Mutating a nanobody against a gammaproteobacterial glycosyltransferase

The target is a glycosyltransferase from Gammaproteobacteria.

Target sequence: MSKVSIYIPTHNRIDLLKRAIKSVFSQTYKNWELLIVNDASEDGTREYLDNLTKIDSRVKVFHNEYSLGACSSRNIAIKNATGYYITGLDDDDYFTENRIESLLSDYDSKYSFISHCHKIDNGKRVKKCLSYEGDFCLKDILNKNFVGNQVFTETDKIRSVNGFDESLPAWQDYDLWVRLTIKYGIFKKIKKYTYIMDIAHEKDRITNSAKPAKGSQIFIDKYEMYSSDRLQKNKIIKKIIDKEKISFTQILKVIDKDNFVGIIKYVSR

Starting nanobody, numbered sequentially along the chain: QVQLVESGGGLVQVGGSLRLSCVVSGSIKIILLMGWYRQAPGKRREMVADILSFGNTDYAGSVKGRFTISRDNAKKTSYLQMNNVKPEDTGVYYCRLASLSNYWGQGTQVTVSS

Predicted starting complex, target first:
């Protein structure tokens, strides 16, 4: 019934891109458009995508003349989307066959957006990862990214907050989710596992771990959240990483099911 | 207690200009969004313009190119510059502030006369 826009930014990942695209063609819900932004790939992606547009009119392709990055590429897709609804897909990930149908069934316009949980594909197994679910407000998301990598919402809502902030070195998704929540209120995280995140190739992303700390500080500065629990937790976590003395009470303030093993390892040292 | 105080409303001729101001009074450290909404008689309240703390702006299609929203963080004030006003711009204009909570002003009347 209503059209869903699906966007994929891609750069030099033709084989993984093909898997991502195949997962879109396999959707049970058929009324979609696929916007693929080729960020100046040199691996045959341009020719592959140009041929794909000849096969299926639901596919729209945009080629950057030089690499603009993933956020700029996503914003090109968001600008050109014609669906009432929109969601993203990274070129190294893929959907289950029922993802779009399930998201449509779960969506309610009272939410700023919804998100499903994901599975991890490590090359050997595909297993469930995240267990958060429920309704969340601005206070919640300012303290922790309960959303993850992708949302499903109305195209006009993402456009009304100007899409991704291209100036951010990291946490671009989280920043957008916060801005949507500021403007439109509560969102829902739903315990359905319709997105497959591929980490089998993430050994090449060891350098990416340094950027999250820098992006975290820029995110905090951007939102001026000095009174939030997240800022206090981040300060305690930084002390743990820097091996400064911390109290048992401070450890209790930051411990959760995502960091329990890491904190126990630190404390037992 | 946080309160929003609108000013600058009134009577303006078609094609004229008017500047609305919204001043935040009370103790608030974090202002994430400031916005202006309007309500004509018998109609629903509609967004006119808003601005995020980082300067990102959004406008209703009916006012784009004619109205400009801005904010002064030091004065905790938002402004709505209304240029080339039309009869359909008549209504009560409400200031909105989003922090951890949403706050609304009491509204200021704008009347566009020919």
């Amino acid at each position: 019934m209503s059209k869903v826009s699906i966007y994929i930014p891609t750069h030099n990942r033709i084989d993984l891109l093909k898997r991502a695209i195949k997962s879109v063609f396999s959707q049970t819900y058929k009324n979609w458009e696929l916007l693929i932004v080729n960020d100046a790939s040199e691996d045959g992606t341009r020719e592959y995508l140009d041929n794909l547009t000849k096969i299926d009119s639901r596919v729209k392709v945009f080629h950057n003349e030089y690499s603009l990055g993933a956020c700029s590429s996503r914003n090109i897709a968001i600008k050109n989307a014609t669906g009432y609804y929109i969601t993203g897909l990274d070129d190294d990930d893929y959907f289950t066959e029922n993802r779009i149908e399930s998201l449509l069934s779960d969506y309610d316009s009272k939410y700023s957006f919804i998100s499903h949980c994901h599975k991890i594909d490590n090359g050997k197994r595909v297993k469930k990862c995240l267990s958060y679910e429920g309704d969340f407000c601005l206070k919640d998301i300012l303290n922790k990214n309960f959303v993850g990598n992708q949302v499903f919402t109305e195209t006009d809502k993402i456009r009304s907050v100007n899409g991704f902030d291209e100036s951010l070195p990291a946490w671009q998704d989280y920043d957008l989710w916060v801005r949507l929540t500021i403007k439109y209120g509560i969102f829902k995280k739903i315990k359905k596992y319709t997105y497959i995140m591929d980490i089998a190739h993430e050994k090449d992303r060891i350098t990416n771990s340094a950027k999250p700390a820098k992006g975290s500080q820029i995110f905090i500065d951007k939102y001026e959240m000095y009174s939030s629990d997240r800022l206090q937790k981040n300060k305690i976590i930084k002390k743990i990483i820097d091996k400064e003395k911390i109290s048992f009470t401070q450890i209790l303030k930051v411990i959760d099911k995502d960091n329990f093993v890491g904190i126990i390892k630190y404390v037992s040292r | 207690q946080v309160q929003l105080v609108e000013s600058g409303g009134g009577l303006v001729q078609v094609g004229g200009s008017l500047r609305l101001s919204c001043v935040v009074s009370g103790s608030i450290k974090i202002i994430l969004l400031m916005g202006w909404y309007r309500q004509a008689p018998g109609k629903r309240r509609e967004m006119v313009a808003d601005i995020l703390s980082f300067g990102n702006t959004d406008y209703a299609g009916s006012v784009k190119g004619r109205f400009t929203i801005s904010r002064d963080n030091a004065k905790k004030t938002s402004y709505l510059q209304m240029n080339n006003v039309k009869p359909e711009d008549t209504g009560v204009y409400y200031c909105r502030l989003a922090s951890l909570s949403n706050y609304w002003g009491q509204g200021t009347q704008v009347t566009v006369s020919s």

All structures and changes in binding described here come from computation, not from experiment.

The first trial makes the mutation F54->A in the binder's CDR2, where the phenylalanine rests against target residues K222 and Y223. Computed binding goes down sharply. The variant cannot be placed on the target with confidence, so its contacts are unknown. Alanine probably falls well short of the surface that the ring covers.

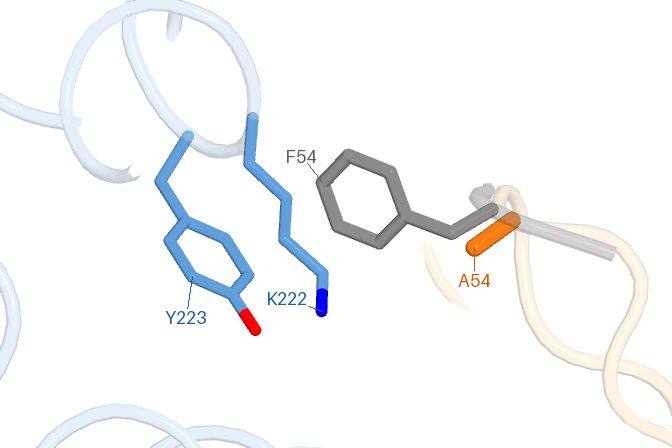
F54->A beside target K222 and Y223, with the old side chain in gray, the new one in orange and target residues in blue. Throughout, dashed lines are the polar contacts of just the one model drawn; some don't hold up in repeat predictions, and the text doesn't count them.

In CDR1, the second trial replaces a leucine that lies against the target's I182 and K183, making L33->N. This is predicted to impair binding severely, and again no reliable binding position emerges. A polar amide is likely a poor substitute for leucine next to an isoleucine and the hydrocarbon stem of a lysine.

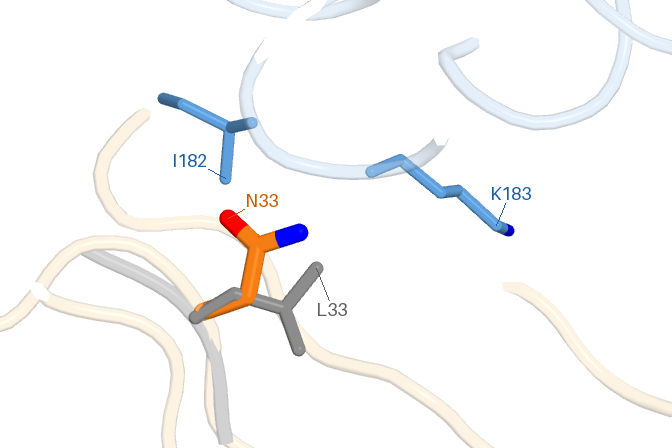
L33->N near target I182 and K183, with the variant superimposed on the earlier design's pose.

The third trial is L52->F, at a CDR2 leucine that touches target R179. The variant is expected to be a much stronger binder and becomes the best design so far. The phenylalanine retains R179 and also reaches the target's V161 and I182. Its larger ring appears to cover a nonpolar patch that the leucine leaves unused.

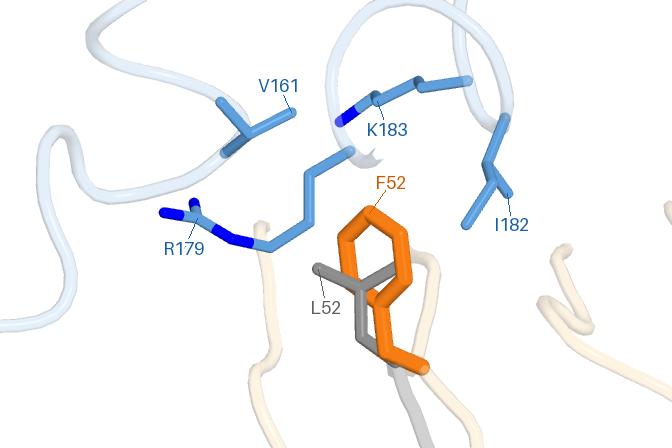
L52->F with target V161, R179, I182 and K183.

Binder D58, in CDR2, sits against target S160 and forms a salt bridge with K183. The fourth trial, D58->N, is predicted to impair binding, so the aspartate stays. Asparagine still touches S160 and gains hydrogen bonds to its backbone and to target N162, but the salt bridge is gone. Because the two side chains are nearly the same shape, the result suggests that the charge is worth more here than the new hydrogen bonds.

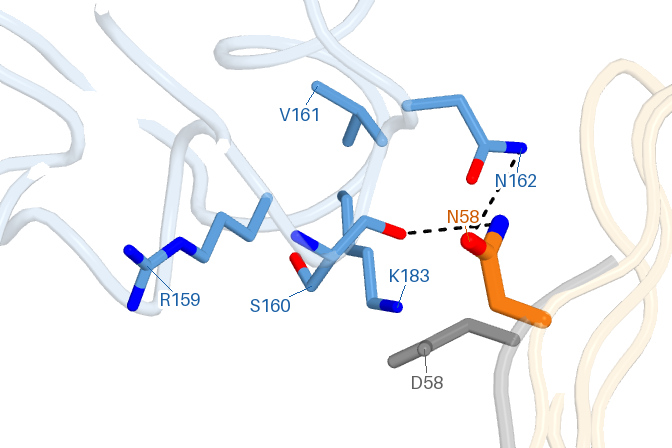
D58->N among target R159, S160, V161, N162 and K183.

The fifth trial moves to CDR3 with L100->P, where the leucine contacts target L138 and K139. Computed binding falls steeply, and the mutation is dropped. Proline keeps K139 but loses L138. The missing nonpolar contact may be responsible, and proline's constraint on the backbone could also disturb the loop.

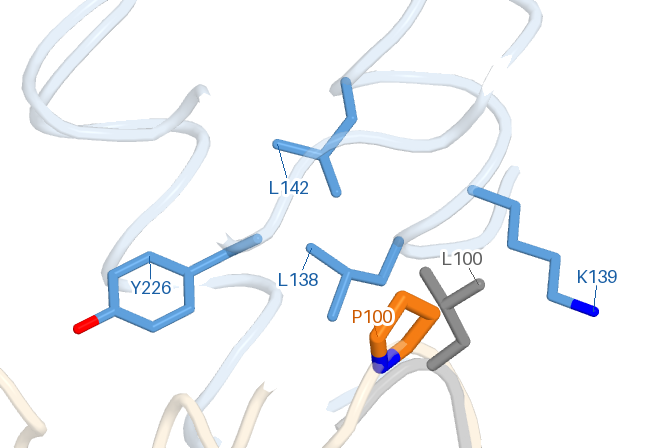
L100->P with target L138, K139, L142 and Y226.

Also in CDR3, the binder's A98 only grazes target I182. The sixth trial, A98->V, is predicted to improve binding, and valine joins F52 in the best design so far. The branched side chain now packs properly against I182, probably filling space that alanine leaves open. The gain comes even though binder R96 loses its hydrogen bond to the I182 backbone.

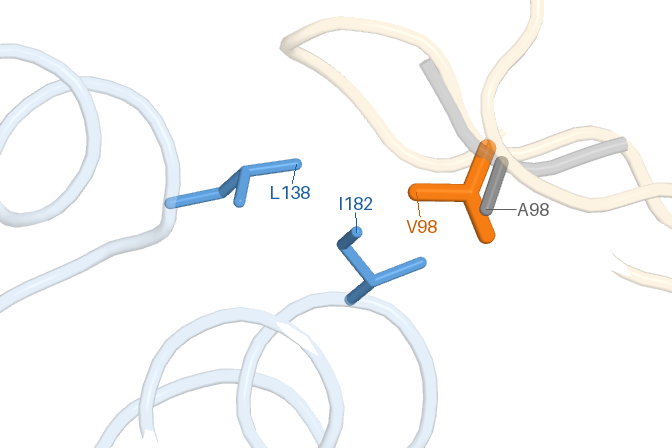
A98->V near target L138 and I182.

The seventh trial tests I30->L in CDR1, where the isoleucine now lies against target M225 and Y226. Computed binding is essentially unchanged, and the mutation is not kept. Leucine holds on to Y226 and lets go of M225, while binder L100 picks up a contact with Y226. The exact shape of a nonpolar side chain seems to matter little here.

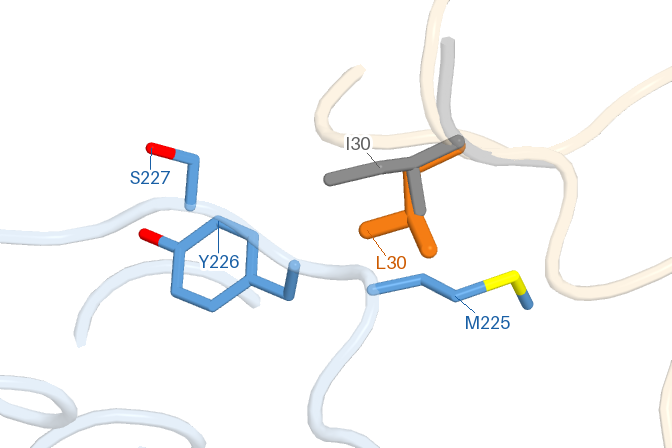
I30->L beside target M225, Y226 and S227.

The eighth trial returns to binder position 54 with F54->Q. In the best design so far, the ring touches target R179 and K222. The variant is expected to bind about equally well, and phenylalanine is retained. Glutamine gives up R179 but stays against K222, and binder L100 again gains Y226. An aromatic ring is therefore not essential in the model, perhaps because glutamine, unlike alanine, is long enough to reach the lysine.

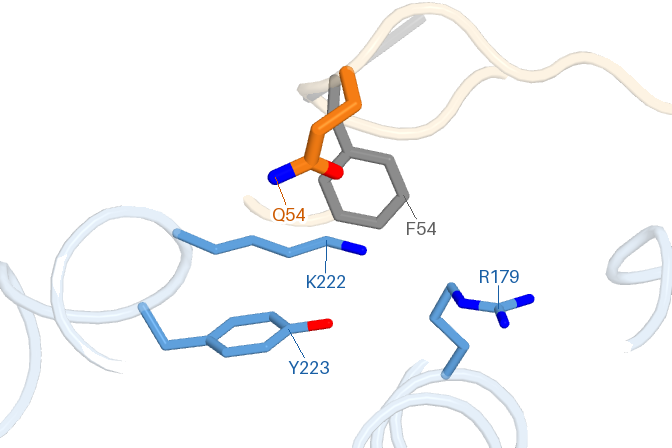
F54->Q with target R179, K222 and Y223.

The binder's R96, in CDR3, now donates a hydrogen bond to the backbone of target K183. With R96->N, the ninth trial is predicted to impair binding greatly, so arginine remains. Asparagine makes no lasting contact with the target, and a new contact between binder L100 and target Y226 does not compensate. Although asparagine can donate hydrogen bonds, it is probably too short to supply this one.

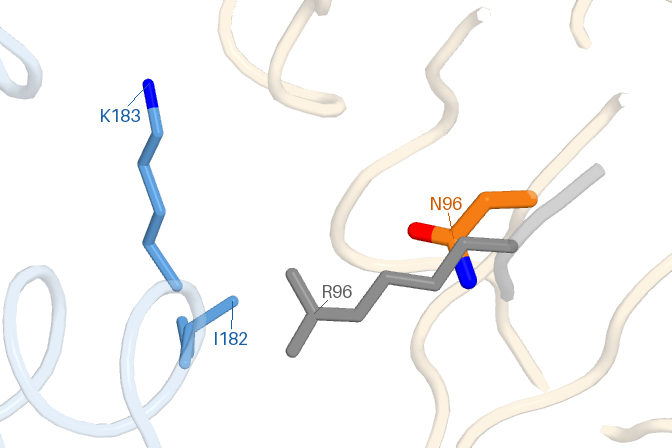
R96->N near target I182 and K183.

The tenth trial makes I30->R, replacing the CDR1 isoleucine that contacts target M225 and Y226. Computed binding goes up, and the best design so far now carries R30, F52 and V98. Arginine leaves those neighbors to lie against target E224, while binder L32 gains a contact with target Y223. A positive side chain may suit the acidic E224, although the model shows packing and no salt bridge. The added L32 contact could also contribute.

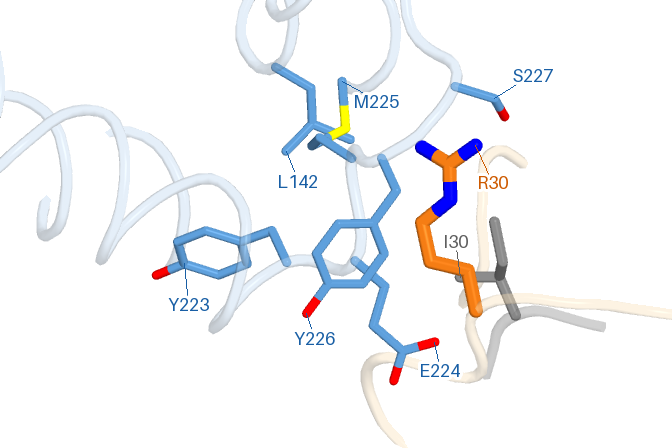
I30->R with target L142, Y223, E224, M225, Y226 and S227.

In the eleventh trial, N56->L alters a CDR2 asparagine that hydrogen bonds to target N162. The mutation is predicted to leave binding much as it is and is not carried forward. Leucine rests on the target's V161 and N162, so the new packing seems roughly to repay the lost hydrogen bond.

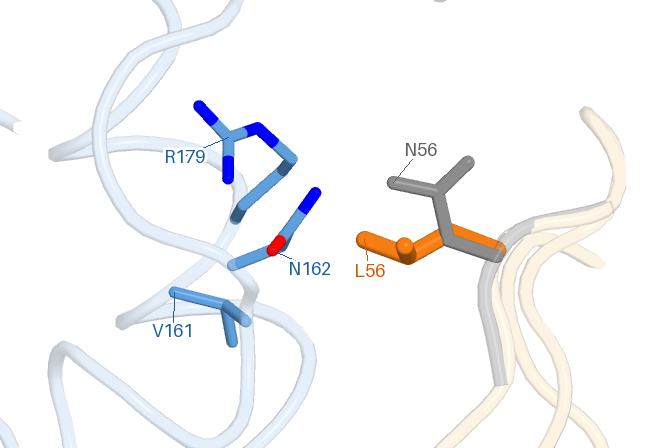
N56->L beside target V161, N162 and R179.

Binder L32, in CDR1, touches both I182 and Y223 of the target when the twelfth trial changes it by L32->I. The variant is expected to be a weaker binder, and leucine stays. Isoleucine keeps only I182, and binder L100 loses its contact with target K139. The two isomers are similarly hydrophobic, so shape is the likely cause: isoleucine branches closer to the backbone and may fit this site less well.

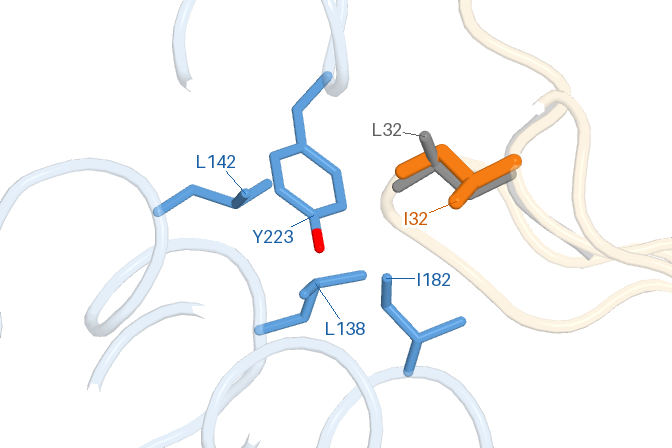
L32->I among target L138, L142, I182 and Y223.

The thirteenth trial is F54->N, with the binder's phenylalanine now lying across target R179, K222 and Y223. Computed binding drops sharply, and the mutation is discarded. Asparagine has no persistent target contact, and the losses spread: binder R30 leaves target E224, L32 leaves Y223, and N56 no longer hydrogen bonds to N162. Glutamine, tolerated in an earlier design, has the same amide and is only one methylene longer. Taken with alanine, this points to reach as the requirement at position 54.

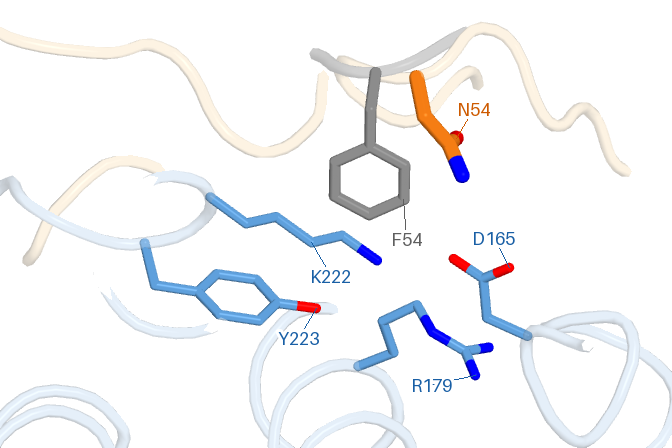
F54->N with target D165, R179, K222 and Y223.

The fourteenth trial, R96->S, replaces the binder arginine that hydrogen bonds to the backbone of target K183. The result is expected to be a weaker binder, so R96 is kept. Serine, like asparagine, fails to hold a contact with the target, which supports the need for a long donor. The contacts do not explain why the penalty is milder than with asparagine.

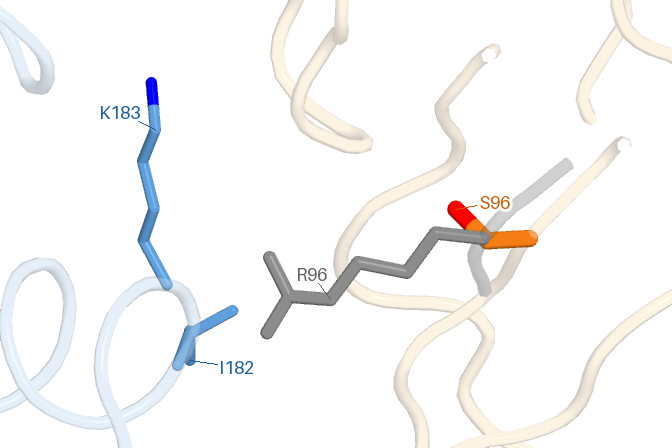
R96->S near target I182 and K183.

In CDR3, binder S99 only brushes target L138, and the fifteenth trial makes S99->N. Computed binding holds about level, and serine is left in place. Asparagine touches L138 just as lightly, suggesting that neither side chain adds much to the interface.

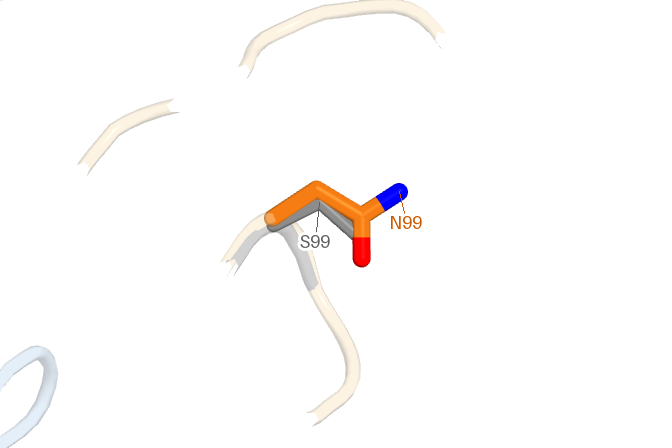
S99->N, with no target residue near enough to be drawn.

The best design overall combines I30->R/L52->F/A98->V. It is expected to be a much stronger binder than the starting nanobody, and its interface is modelled with confidence.

Final sequence: QVQLVESGGGLVQVGGSLRLSCVVSGSIKRILLMGWYRQAPGKRREMVADIFSFGNTDYAGSVKGRFTISRDNAKKTSYLQMNNVKPEDTGVYYCRLVSLSNYWGQGTQVTVSS

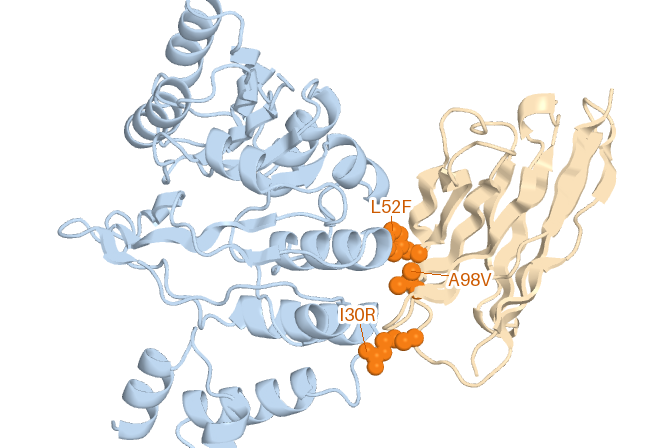
The whole final complex, with the target in pale blue, the binder in pale orange and side chains that differ from the start as orange spheres.

The predictions favor a binder that surrounds target I182 with well-fitted nonpolar side chains. Leucines at binder positions 32 and 33, phenylalanine at 52 and valine at 98 all meet this residue, and F52 extends the coverage to target V161 and R179. Added bulk at 52 and 98 improves predicted binding, whereas the polar asparagine at 33 and the differently branched isoleucine at 32 impair it.

Next to this patch, target K183 calls for charged and hydrogen-bonding partners. Binder D50 and D58 form salt bridges with its side chain, and the predictions favor keeping the charge at 58, while D50 is untested. Its backbone accepts a hydrogen bond from binder R96, whose reach neither asparagine nor serine appears to match.

Toward the edges, the predictions favor a side chain at binder position 54 long enough to meet target K222, such as phenylalanine or glutamine, along with arginine at 30 beside target E224 and leucine at 100 against target K139. Binder positions 56 and 99 tolerate the substitutions tried. The changes most disfavored are short side chains at 54 and 96, asparagine at 33 and proline at 100.